# Substitutions in a nanobody against a Bacillaceae cobinamide kinase

The target is bifunctional adenosylcobinamide kinase/adenosylcobinamide-phosphate guanylyltransferase from Bacillaceae, possibly a single domain of it.

Target sequence: MHFITGGAFNGKRQWVKETYLHESQREYVWACAYDGDSLSCDDSSQDIMILEGMEHWMKQCAGNYGAVLSSIEHWLEWERNKEGRLLLIIGTDISKGIVPVDEEDRTWRDETGRLYQYMVKKSEKAYVLWFGIAKLLKGREKE

Starting nanobody, numbered sequentially along the chain: DVQLVESGGGLVQPGGSLRLSCAASESILRRYGMAWYRQGPGEQRELVAVIFTNGKIYYADSVKGRFTISRDNAKNMVYLLMSNLRPEDTAVYYCNRFLASPWGQGTQVTVSS

In silico complex, binder last:
């Protein structure tokens, strides 16, 4: 699994398209939380699964963060069950900016940060996008 | 494009039971984990239960042991069997694909002594 993070408007979506999908002949499915897509789409025909907006799905689960974690573990299993599969997870870094007044928003921020630490731990590669530049945080660059 | 229709809500006394129903298409039930949510008066919408396509089930702590989620793929239905109902279970209940939008109309459940 490859995890892609960074602040809002740092070019994460475009970088993923260019890095993994440009000139690729692999079948892919893109689930976007901002468009109202489900985290749990079970399509076994694709080679690449992209989950965009992990922080948004974390907000939607309203304190039931274990259900989101269960979905991520299902996708990790999907990736392991067939050679040539790749799971891509995109999550906006929400640890910076305006401090939430609402306790639920503070809890959402903290639990999203914990989920990101878990995903980095489970990832083969992790990237941070900063001003359109990808920095490798974990793994080895490979052709 | 995706139509999910909730039904089976009503007025019930504390300790009572209700079964909520959600009509969904075969293609939805085959592809998606299905969830029940609820929103009480002046409250945020909360997840109640999820049933995934592999049969794994999750319950919120507040309903665990009292509520049962199930699916009948032959009838294109998802159910929520609610038992030992309490006044705090009073809410509009929604069925949807897990963590998806938009939302349907929901079905009202009122638990009142």

All structures and binding effects here are computed estimates that still need testing by experiment.

Step 1. Changing tyrosine 32 to arginine in CDR1 sharply reduces predicted binding. The tyrosine rests against target Ser38 and Cys41, whereas arginine only grazes Ser40 and Cys41. Binder Arg31 gains a salt bridge to target Asp42, but this apparently cannot replace a flat ring lying on the loop. The starting design remains the current lead.

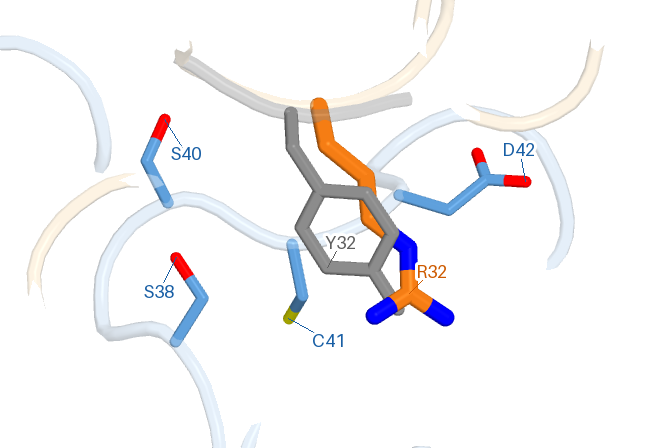
Tyrosine 32 to arginine, with the old side chain in gray, the new one in orange, and target Ser38, Ser40, Cys41 and Asp42 in blue. The close-ups each come from a single predicted structure, whose polar contacts are dashed; the text goes by what most predictions agree on, which may be fewer bonds.

Step 2. With tyrosine 58 to aspartate in CDR2, the modelled interaction gets weaker. The ring lies against Gly66 in a target helix, while aspartate touches Ala67 instead. A short, charged side chain probably covers this small-residue surface less well, and the tyrosine stays.

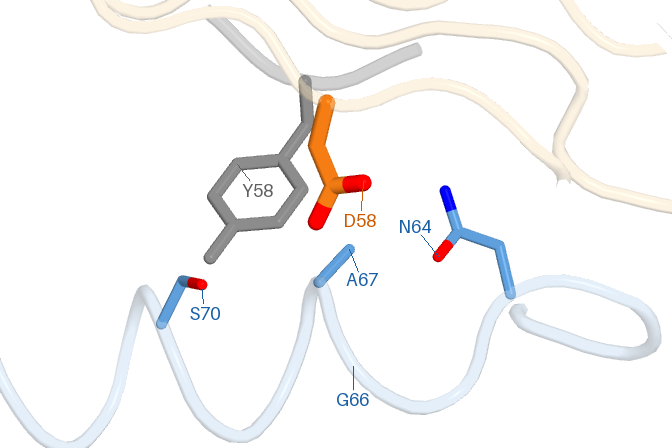
Tyrosine 58 to aspartate, near target Asn64, Gly66, Ala67 and Ser70.

Step 3. Phenylalanine 98 to leucine in CDR3 gives a much poorer predicted binder. The backbone keeps its hydrogen bonds to target Ser38 and Leu39, but the side chain loses its packing on Leu39 and Ala67, retaining only Ser40. Leucine seems too small to span loop and helix, so the current lead stands.

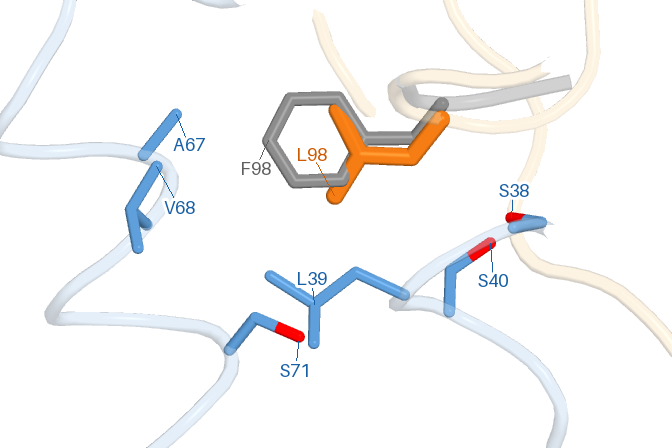
Phenylalanine 98 to leucine, among target Ser38, Leu39, Ser40 and Ala67.

Step 4. Changing tyrosine 32 to phenylalanine improves predicted binding. Both rings sit on target Ser38 and Cys41, so the contacts do not explain the gain. The hydroxyl has no hydrogen bond to the target, and removing it may avoid the cost of shielding a polar group from water. This design becomes the current lead.

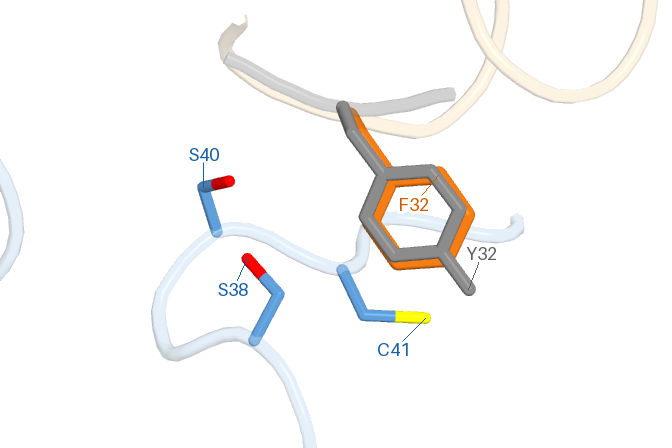
Tyrosine 32 to phenylalanine, beside target Ser38, Ser40 and Cys41.

Step 5. After leucine 99 to methionine in CDR3, the modelled interaction is far weaker. Either residue touches target Leu39, Trp57, Gln60 and Cys61, leaving no lost contact to blame. Perhaps branched leucine fits this largely hydrophobic patch more snugly than a long, flexible chain does. Leu99 is retained.

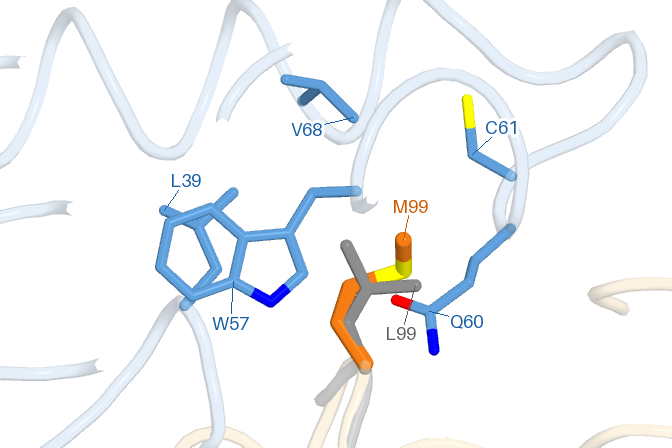
Leucine 99 to methionine, against target Leu39, Trp57, Gln60 and Cys61.

Step 6. Tyrosine 58 to aspartate, now made alongside Phe32, reduces predicted binding. In the current lead, the tyrosine hydrogen-bonds to target Asn64 and lies across Asn64, Gly66 and Ala67. Aspartate exchanges all of this for a hydrogen bond to Ser70. As in step 2, the ring's coverage appears to be worth more, and the substitution is dropped.

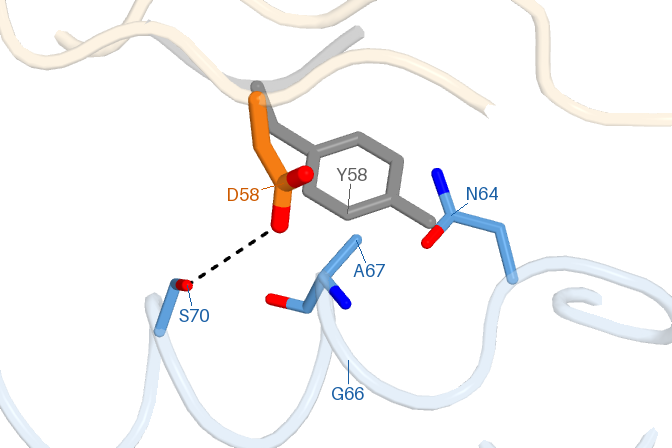
Tyrosine 58 to aspartate, with target Asn64, Gly66, Ala67 and Ser70.

Step 7. Leucine 99 to phenylalanine yields a far poorer predicted binder. Leucine nestles among target Leu39, Trp57, Gln60 and Cys61, but the variant cannot be placed reliably, so its contacts are unknown. Together with step 5, this suggests that the patch needs a particular shape as well as hydrophobicity. The current lead keeps its leucine.

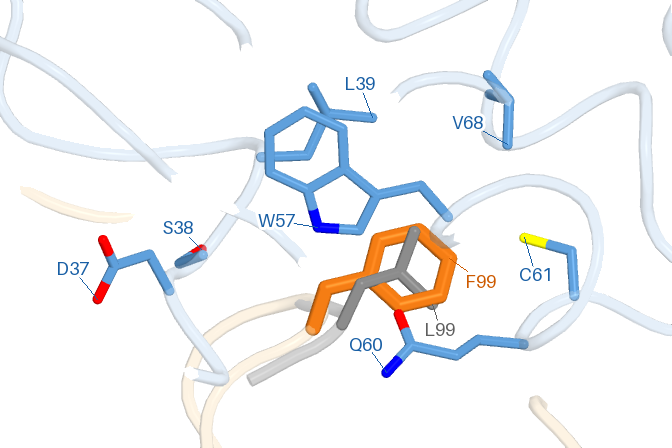
Leucine 99 to phenylalanine, near target Leu39, Trp57, Gln60 and Cys61.

Step 8. Changing phenylalanine 52 to tryptophan in CDR2 leaves predicted binding essentially unchanged. Both rings lean on target Ser70, while binder Arg31 loses its packing against target Asp42. The position seems to have room for a larger ring, but the extra surface finds no new partner. Phe52 stays.

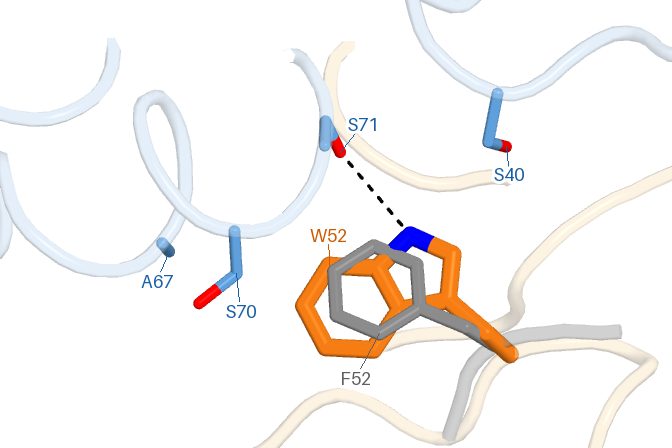
Phenylalanine 52 to tryptophan, near target Ser40, Ala67, Ser70 and Ser71.

Step 9. When phenylalanine 98 to leucine is made in the Phe32 design, the modelled interaction gets much weaker. Here the ring reaches target Leu39, Ser40, Cys61 and Ala67, and leucine packs only against Ser40. The backbone hydrogen bonds again survive, pointing to lost hydrophobic packing as the likely cause. The current lead is unaltered.

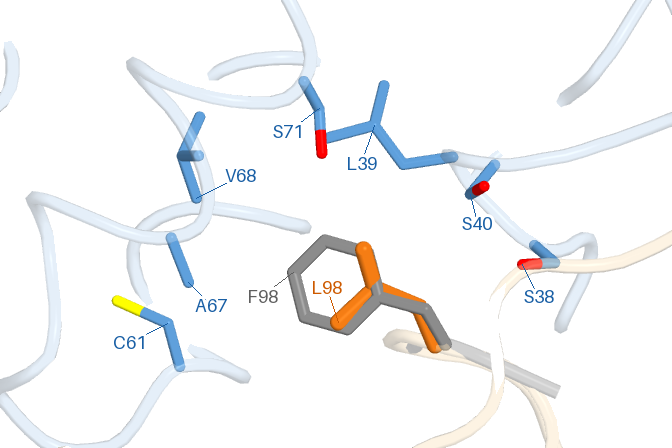
Phenylalanine 98 to leucine, with target Leu39, Ser40, Cys61 and Ala67.

Step 10. Glycine 33 to tyrosine in CDR1 makes a better predicted binder. Glycine offers only a backbone hydrogen bond to target Ser40. Tyrosine keeps it, packs against Ser40, Cys41, Ser71 and His74, and hydrogen-bonds to His74 and the Cys41 backbone. It seems to fill vacant space between loop and helix while finding partners for its hydroxyl.

The binder's neighboring residues adjust too. Thr53 gains a hydrogen bond to the target's Cys41 backbone, Asn54 meets His74, Phe32 shifts from Cys41 to Ser40, and Arg31 lets go of Asp42. The design with Phe32 and Tyr33 is now the current lead.

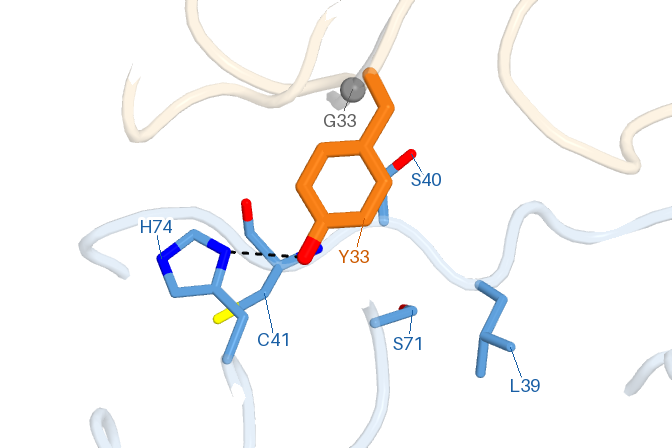
Glycine 33 to tyrosine, among target Ser40, Cys41, Ser71 and His74.

Step 11. With tyrosine 33 to asparagine, predicted binding is greatly reduced. Asparagine holds on to target Ser40 but loses Cys41, Ser71 and His74. Binder Thr53 also loses its bond to Cys41, and Phe98 its packing on Leu39, although Arg31 gains a salt bridge to Asp42. Polarity without the ring's bulk and reach appears insufficient, so Tyr33 stays.

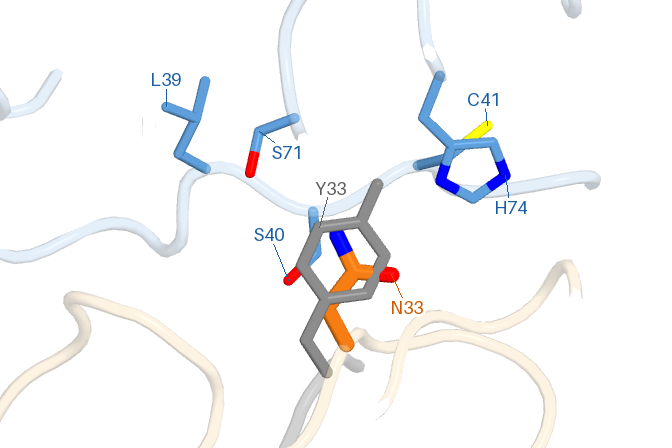
Tyrosine 33 to asparagine, with target Ser40, Cys41, Ser71 and His74.

Step 12. Changing phenylalanine 32 to tyrosine weakens the modelled interaction. Each ring touches target Ser38 and Ser40, so the contacts again do not separate them. The result agrees with step 4, suggesting that an unpaired hydroxyl is a cost here whether glycine or tyrosine sits next door. Phe32 is kept.

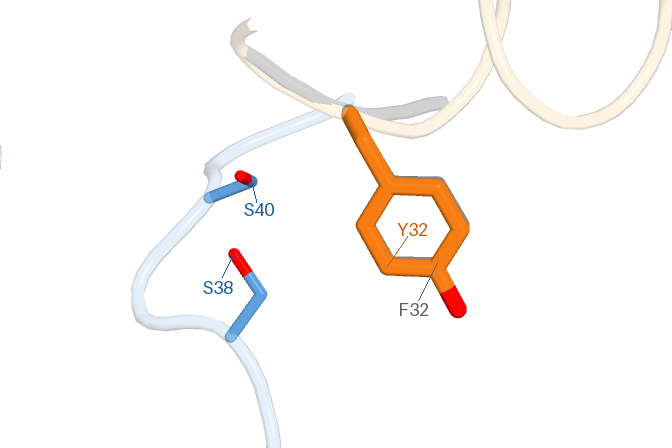
Phenylalanine 32 to tyrosine, beside target Ser38 and Ser40.

Step 13. Serine 101 to glutamate in CDR3 produces a much poorer predicted binder. The backbone hydrogen bond to target Gly36 persists, so the contacts give no direct explanation. One possibility is repulsion from the target's acidic Asp35 and Asp37, which flank that glycine. The serine stays.

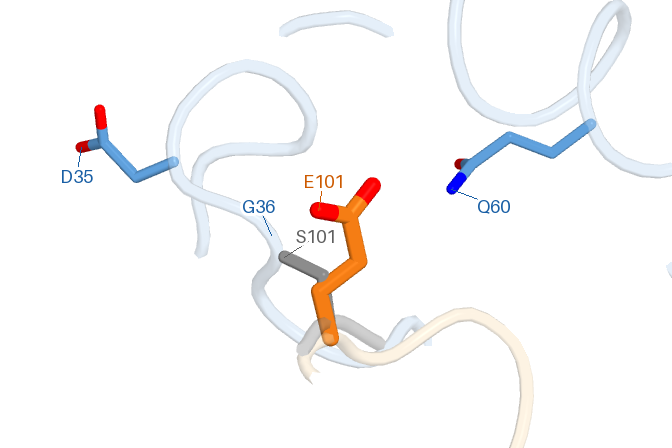
Serine 101 to glutamate, near target Asp35, Gly36 and Gln60.

Step 14. Phenylalanine 98 to tyrosine greatly reduces predicted binding. The phenylalanine packs against target Leu39, Cys61 and Ala67, whereas no dependable arrangement emerges for the variant. A hydroxyl may be hard to accommodate in this nonpolar site, though that cannot be checked without a reliable structure. Phe98 remains in the current lead.

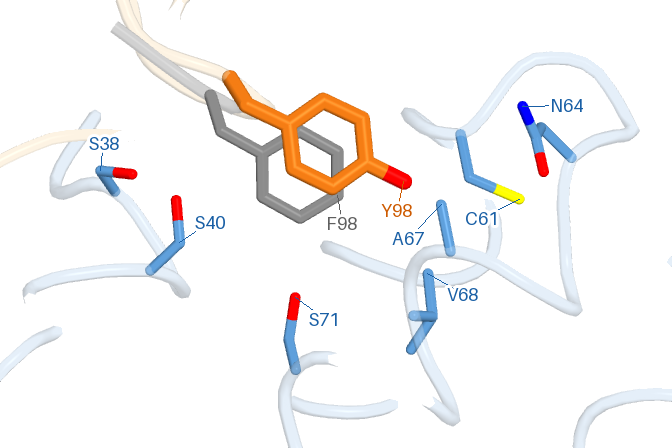
Phenylalanine 98 to tyrosine, near target Ser38, Ser40, Cys61 and Ala67.

Step 15. With serine 101 to aspartate, the modelled interaction becomes far weaker. Aspartate keeps the backbone hydrogen bond to target Gly36 and adds packing there, and binder Arg31 gains a salt bridge to target Asp42. These gains do not account for the result. Since glutamate behaves similarly, negative charge beside the acidic loop is a plausible cause, and Ser101 is kept.

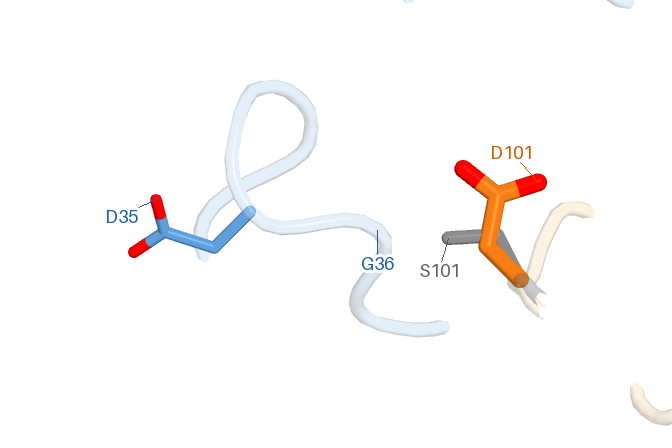
Serine 101 to aspartate, beside target Asp35 and Gly36.

The best design overall comes from step 10 and carries two substitutions, tyrosine 32 to phenylalanine and glycine 33 to tyrosine. It is a much better predicted binder than the starting nanobody, and its interface is modelled with confidence.

Final sequence: DVQLVESGGGLVQPGGSLRLSCAASESILRRFYMAWYRQGPGEQRELVAVIFTNGKIYYADSVKGRFTISRDNAKNMVYLLMSNLRPEDTAVYYCNRFLASPWGQGTQVTVSS

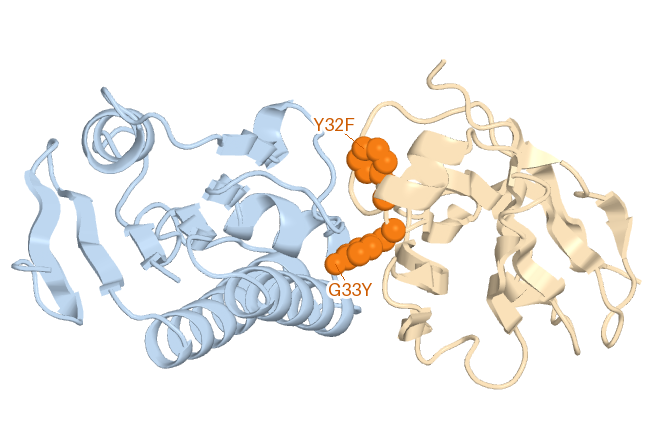
The whole final complex, with the target in pale blue, the binder in pale orange, and the substituted Phe32 and Tyr33 side chains as orange spheres.

The predictions favor a binder that holds the target's Gly36 to Cys41 loop through backbone hydrogen bonds from positions 33, 98 and 101, with closely fitting side chains around them. In CDR3, they favor phenylalanine at 98 against target Leu39, Cys61 and Ala67, leucine at 99 beside Trp57, and the small, neutral serine at 101. In CDR1, they favor phenylalanine at 32 and tyrosine at 33, where the hydroxyl has partners in target Cys41 and His74. In CDR2, tyrosine at 58 covers target Asn64, Gly66 and Ala67, while 52 accepts either phenylalanine or tryptophan.

The predictions argue against acidic residues at 58 and 101, arginine at 32, a hydroxyl on the rings at 32 or 98, smaller side chains at 33 or 98, and methionine or phenylalanine at 99. A new salt bridge from binder Arg31 to target Asp42 does not rescue any variant that gains it, so ring packing and fit appear to be the better guides.